A binder for this site on GrdX, a protein from Clostridia, has to satisfy a chemically mixed surface. Leucine, proline and aromatic side chains offer nonpolar contact, but they lie among lysines, an aspartate and an exposed asparagine, which are costly to pull out of water without a partner. These residues are spread over helices, loops and a strand, so shape matters along with chemistry.

The target sequence is: MKTGEYTVITNNPYFLKEPVKGEIRYMNFPPMKILTEARDLIHKGYILITHPLVGGIKPNQTPYRTVILSAGPGPVDIDSVRVIGDSILIMEKFLKVKPIPPMADDIKKDLAFMDYTLIKEALESR

The starting binder is a nanobody: QVQLQESGGGSVQPGGSLTLSCAASGYTDSPNVMGWFRQAPGKENEGVAAINTIVDLPTYADSVKGRFTISRDNAKDTVYLRMNSLKPEDTAIYYCASEAPTLELDGEWEYWGQGTQVTVSS

Structure prediction before any mutation:
């Protein structure tokens, strides 16, 4: 279906509260799991719409990660495979230096809103 | 060690109200999802309500929508279930639970309380 063709893979609950276009697949998992779930869909022919590490915050300094894919499945997009693979390696490097710290709820709420806003603005400018 | 302690159960007449509380302790990082389940005599455990603690977003079973309200006290890691317009079919042991893979009322929840009895009878 053309309308709602985006698939949003996220551990950010703000997308449940204020959905964007597409199918929201919310998972209460760490950010790395979000990247590997997106990778599995990319290997089934989903295509990256947003860069998996978009944002101004280091990957190990936020508990939230959101990846937007085009509605799939379909032929495998080689560029998407390359970008998600590189993103996973980058995330692994940051997490090896320092794990994501525990955070107070108000900080988590702010980070969730920032992630949501960034993704929503990226989608709206397309 | 994570511990969940329910309180507030009891007996009420149909149409009455009760508020259940669940105090959580022992987390290194606060839970993202908390919720309530119930088990009536001879029935399987069923989800009643869940809340995402970061965005304060609730989910309810159809059987309790409009009658029950789940809420959270940010300062205490405490979740409440305010139950209004109680019916005999609401009679059950109510369990607090925390941490689930989604905000849906199914799936495997990681931590469970001991339960508190709610009885609604004429």
């Amino acid at each position: 279906m053309k309308t709602g063709e985006y698939t949003v893979i996220t551990n950010n609950p703000y997308f449940l509260k204020e959905p964007v276009k597409g199918e929201i697949r919310y998972m209460n998992f760490p950010p790395m799991k979000i990247l590997t779930e997106a990778r599995d869909l990319i290997h089934k022919g989903y295509i990256l719409i947003t860069h998996p590490l978009v944002g101004g915050i280091k990957p190990n300094q936020t508990p939230y990660r959101t990846v937007i894919l085009s509605a799939g499945p379909g032929p495998v997009d080689i560029d998407s495979v390359r970008v998600i693979g590189d993103s996973i390696l980058i995330m692994e490097k940051f997490l090896k230096v320092k794990p994501i710290p525990p955070m107070a709820d108000d900080i988590k709420k702010d980070l969730a809103f920032m992630d949501y806003t960034l993704i929503k603005e990226a989608l709206e400018s397309r | 060690q994570v511990q969940l302690q329910e309180s507030g159960g009891g007996s009420v007449q149909p149409g009455g109200s009760l508020t259940l509380s669940c105090a959580a302790s022992g987390y290194t990082d606060s839970p993202n999802v908390m919720g309530w389940f119930r088990q009536a005599p001879g029935k399987e455990n069923e989800g009643v309500a869940a809340i995402n603690t970061i965005v304060d977003l609730p989910t309810y079973a159809d059987s309790v929508k409009g009658r029950f309200t789940i809420s959270r006290d940010n300062a205490k890691d405490t979740v409440y279930l305010r139950m209004n317009s109680l019916k005999p079919e609401d009679t059950a042991i109510y369990y607090c639970a925390s941490e689930a893979p989604t905000l849906e009322l199914d799936g495997e929840w990681e931590y469970w309380g001991q339960g508190t009895q709610v009885t609604v009878s004429s």

All structures and binding outcomes here are computed predictions, not measurements. Residues are numbered sequentially along each chain rather than by an antibody convention. Each mutant is made from, and compared with, the incumbent, meaning the best design so far.

We begin in the binder's CDR3 by changing leucine 103, which rests against the target's Leu16, to phenylalanine. The mutant ranks far lower. It has no reliable predicted placement on the target, so its contacts cannot be read. Both side chains are hydrophobic, but a broad, flat ring may not fit where the branched leucine does.

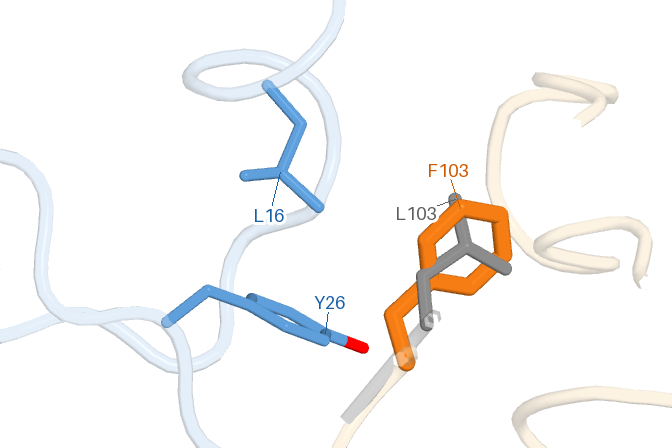
Leucine 103 to phenylalanine, overlaid on the incumbent's pose near target Leu16 and Tyr26, with the old side chain gray, the new one orange and target residues blue. These views use one predicted model apiece and draw its polar contacts as dashes; only those that persist from model to model count as bonds in the text.

Proline 101, in the same loop, lies against the target's Phe29 and makes a backbone-to-backbone hydrogen bond with its Asn28. Changing it to aspartate is predicted to weaken binding. Both contacts survive, so they do not explain the loss. Proline's ring may hold the loop in a useful shape, and a carboxylate is probably a poorer neighbor for an aromatic face.

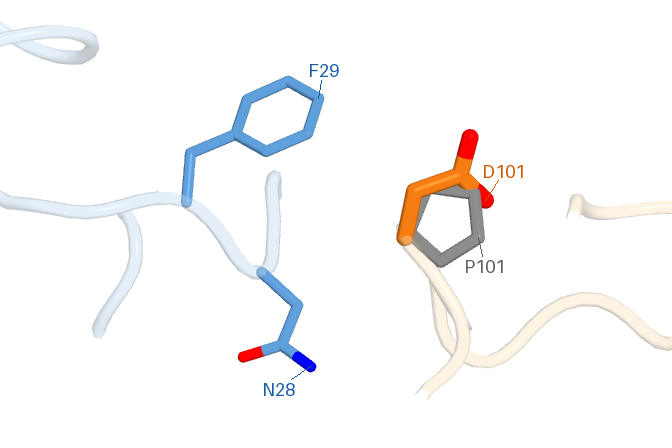
Proline 101 to aspartate, with target Asn28 and Phe29.

In CDR1, valine 33 only grazes the target's Asn28. Mutated to isoleucine, it gives a design that ranks higher and becomes the incumbent. Ile33 now sits firmly against Asn28. The extra carbon likely closes a small gap while keeping valine's branching next to the backbone.

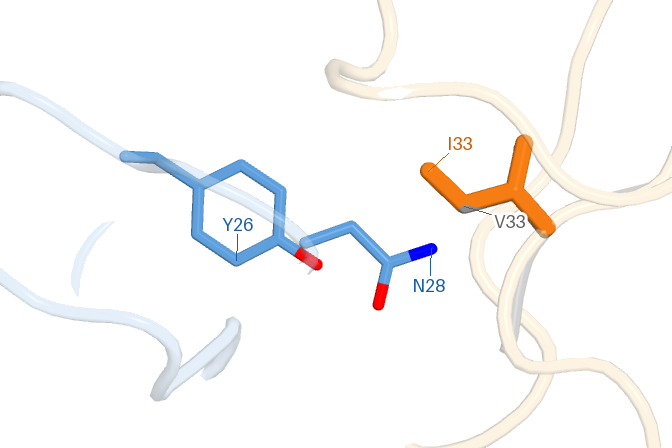
Valine 33 to isoleucine, with target Tyr26 and Asn28.

Next comes serine 30 to glycine. This CDR1 serine hydrogen-bonds to the target's Asp105 and Lys108 in the starting design, but only brushes them in the incumbent. The ranking is essentially unchanged, and serine stays. Gly30 keeps just a faint contact with Lys108, suggesting that the hydroxyl contributes little by this stage.

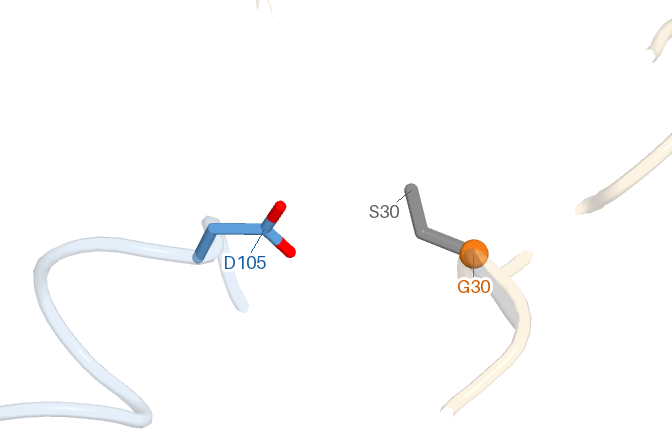
Serine 30 to glycine, with target Asp105.

The CDR2 mutation isoleucine 54 to glutamate replaces a side chain that leans on the target's Lys108 and Lys109. The result is a large predicted loss. Glu54 pairs with neither lysine, instead contacting the target's Pro13 and hydrogen-bonding to its Tyr64. The binder's Asn52 gains a hydrogen bond to target Tyr26, but its Asp29 loses a salt bridge to Lys108 and its Val55 loses contact with target Tyr14. A lysine has a long hydrocarbon stem beneath its charge, and isoleucine probably fits against these stems in a way that glutamate cannot.

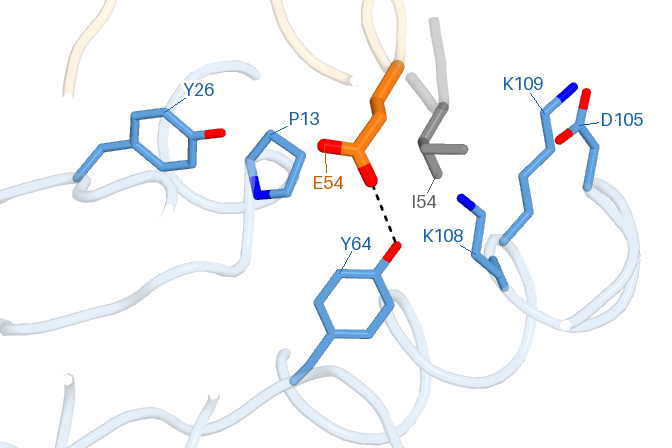
Isoleucine 54 to glutamate, with target Pro13, Tyr26, Tyr64, Asp105, Lys108 and Lys109.

The binder's tryptophan 109, in CDR3, has no lasting contact with the target. With tyrosine in its place, the mutant ranks about level with the incumbent and is not adopted. Tyr109 also stays clear of the target, which is presumably why this aromatic exchange matters so little.

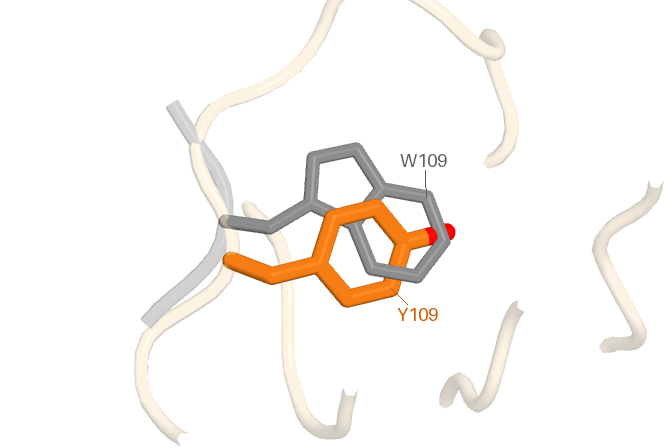
Tryptophan 109 to tyrosine, with no target residue near enough to draw.

Back at the contact with the target's Lys108 and Lys109, isoleucine 54 is changed to tryptophan. This mutant is predicted to bind far worse, and no dependable arrangement of the complex emerges. Aromatic rings can interact well with lysines, but the indole may simply be too large for this space.

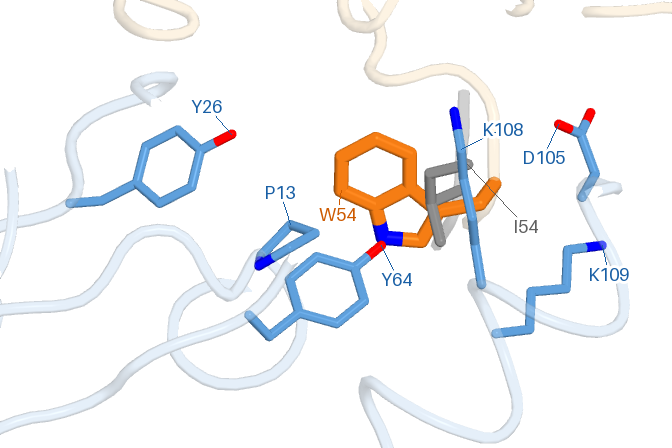
Isoleucine 54 to tryptophan, overlaid on the incumbent's pose, with target Pro13, Tyr26, Tyr64, Asp105, Lys108 and Lys109.

Proline 101 to leucine alters the CDR3 residue whose backbone hydrogen-bonds to that of the target's Asn28. It ranks far worse, leaving the binder's position uncertain. Since nonpolar leucine fails to replace proline, as charged aspartate does, the compact ring and its restraint on the backbone probably matter more than hydrophobicity.

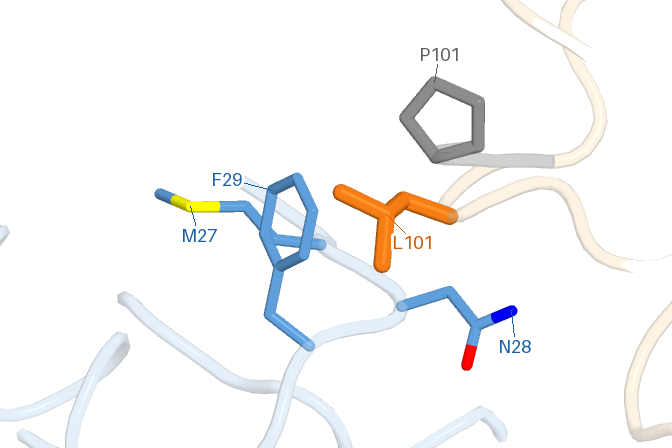
Proline 101 to leucine, overlaid on the incumbent's pose, with target Met27, Asn28 and Phe29.

From CDR2, leucine 57 meets the target's Leu16. Changing it to glycine is expected to hurt greatly, and the prediction no longer settles on a binding mode. Removing the side chain presumably uncovers Leu16, and glycine may also loosen the loop.

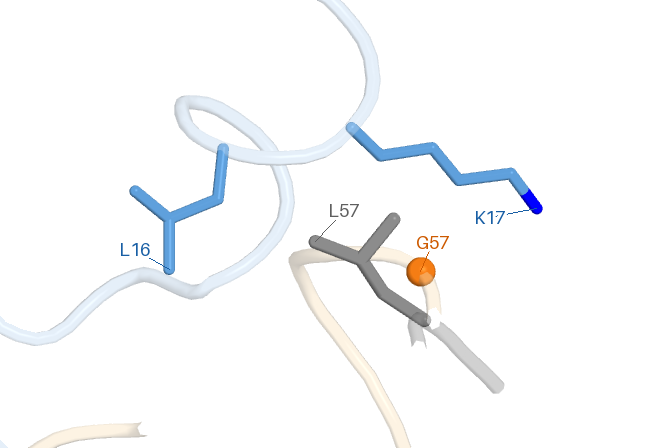
Leucine 57 to glycine, overlaid on the incumbent's pose, with target Leu16 and Lys17.

Isoleucine 54 to phenylalanine offers the target's Lys108 and Lys109 a smaller ring than tryptophan's in place of their aliphatic partner. The mutant ranks far lower, without a trustworthy model of the complex. Taken with glutamate and tryptophan, this suggests that the position needs a side chain that is both nonpolar and compact.

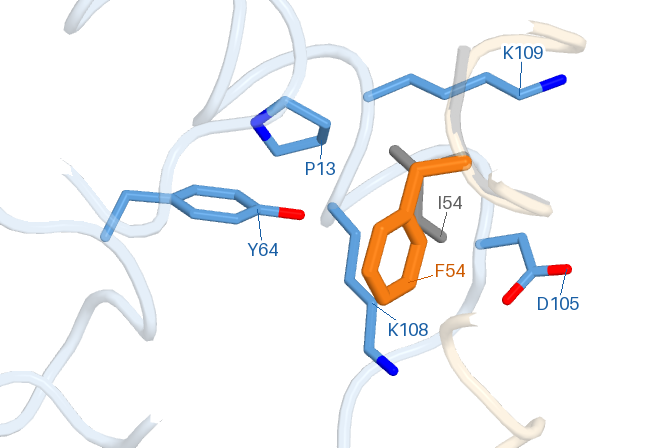
Isoleucine 54 to phenylalanine, overlaid on the incumbent's pose, with target Pro13, Tyr64, Asp105, Lys108 and Lys109.

Isoleucine 33, settled against the target's Asn28, is now changed to methionine. The mutation brings a predicted loss. Met33 keeps the Asn28 contact and reaches the target's Tyr26 as well, so touching more of the target is not enough. A flexible, unbranched chain may cost more to hold still than the added contact repays.

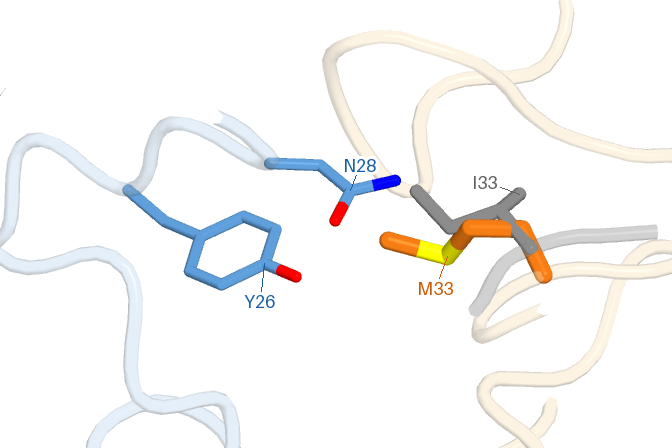
Isoleucine 33 to methionine, with target Tyr26 and Asn28.

At the same Asn28 contact, isoleucine 33 to proline ranks far worse. Where this mutant would sit is unclear. Proline removes a backbone hydrogen-bond donor and has little reach, so it may both distort the end of CDR1 and leave a gap beside Asn28.

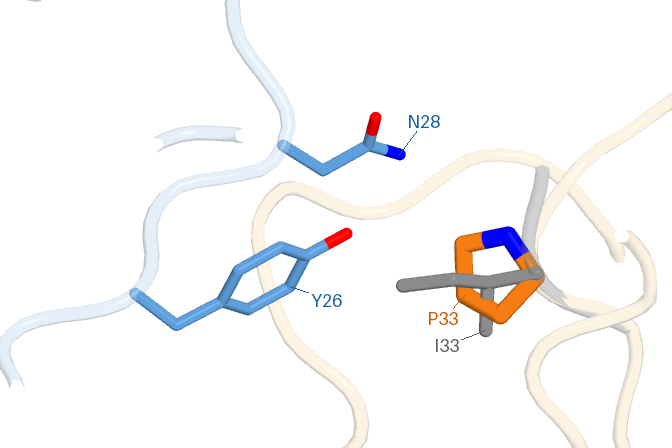
Isoleucine 33 to proline, overlaid on the incumbent's pose, with target Tyr26 and Asn28.

Threonine 102 to valine exchanges a hydroxyl for a methyl group at a CDR3 position that only skims the target's Tyr26. Predicted binding is far worse, and no convincing complex is found. So light a contact does not explain this. The hydroxyl might help organize the loop or need to remain in water.

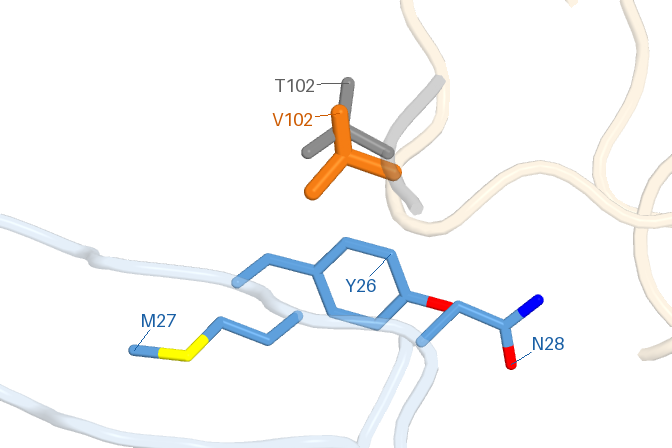
Threonine 102 to valine, overlaid on the incumbent's pose, with target Tyr26, Met27 and Asn28.

In CDR2, asparagine 52 lies against the target's Pro13. Changing it to glutamate gives a predicted gain, and this mutant, which also carries Ile33, becomes the incumbent. Glu52 touches the same proline and forms no salt bridge with the target, so the contacts leave the gain unexplained. Its longer chain may fit better, or its charge may suit a site with several lysines.

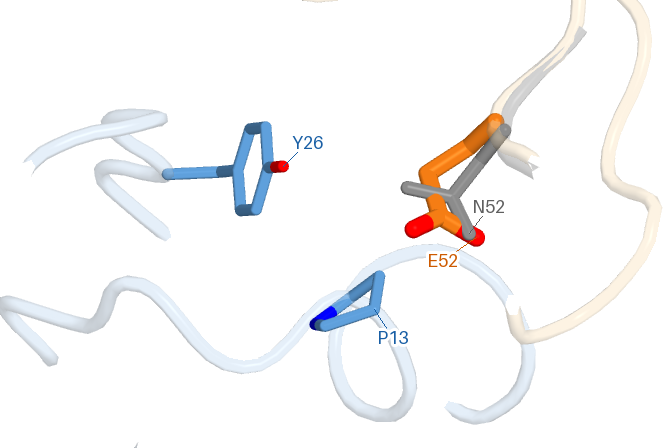
Asparagine 52 to glutamate, with target Pro13 and Tyr26.

In this background, isoleucine 33 to serine puts a small polar group at the contact with the target's Asn28. The mutant ranks far lower. Ser33 makes no persistent contact with the target, and is probably too short to fill the space, even though a hydroxyl could in principle bond to an asparagine.

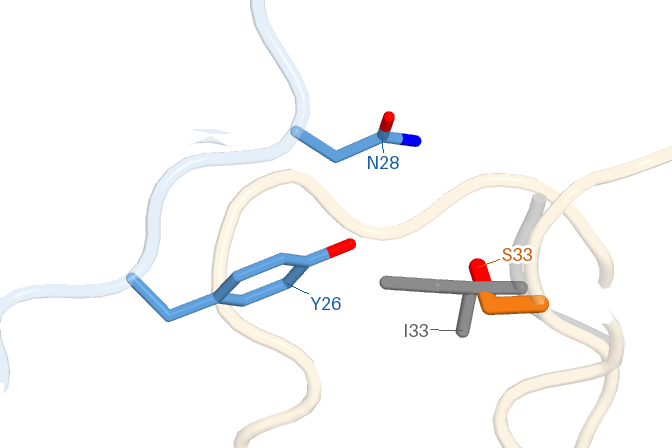
Isoleucine 33 to serine, with target Tyr26 and Asn28.

The best design overall carries valine 33 to isoleucine and asparagine 52 to glutamate. It ranks far higher than the starting nanobody, and its interface is predicted with confidence.

Its sequence is: QVQLQESGGGSVQPGGSLTLSCAASGYTDSPNIMGWFRQAPGKENEGVAAIETIVDLPTYADSVKGRFTISRDNAKDTVYLRMNSLKPEDTAIYYCASEAPTLELDGEWEYWGQGTQVTVSS

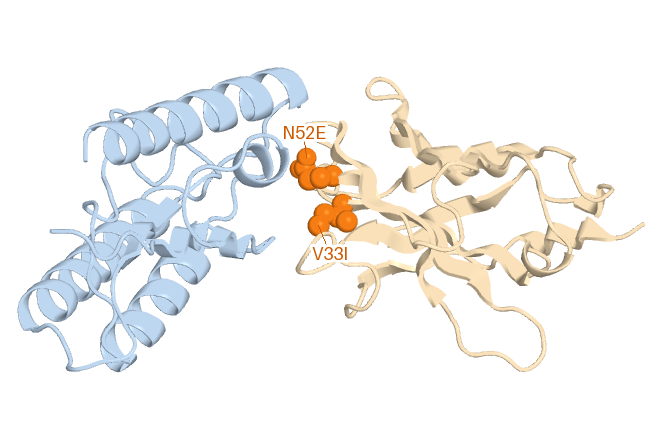
The final complex, with the target pale blue, the binder pale orange and the side chains that differ from the start as orange spheres.

The predictions favor a binder that closely surrounds the target's Asn28. In the final model, the binder's Asn32 and Glu99 hydrogen-bond to it, as do the backbones of Ala100 and Pro101, while Ile33 supplies a branched nonpolar contact. Pro101 also meets target Phe29, and appears to be needed for its ring.

Elsewhere the predictions favor aliphatic side chains of moderate size: the binder's Ile54 against target Asp105, Lys108 and Lys109, its Val55 against Pro13, Tyr14 and Lys17, and its Leu57 against Leu16. Glutamate is preferred to asparagine at binder position 52, beside Pro13. Salt bridges join the binder's Asp29 to target Lys108 and its framework Arg72 to target Asp105, though these binder residues are never mutated here.

Binder positions 30 and 109 tolerate the changes tried. The predictions argue against aromatic rings at 54 or 103, acids at 54 or 101, leucine at 101, glycine at 57, valine at 102, and methionine, proline or serine at 33.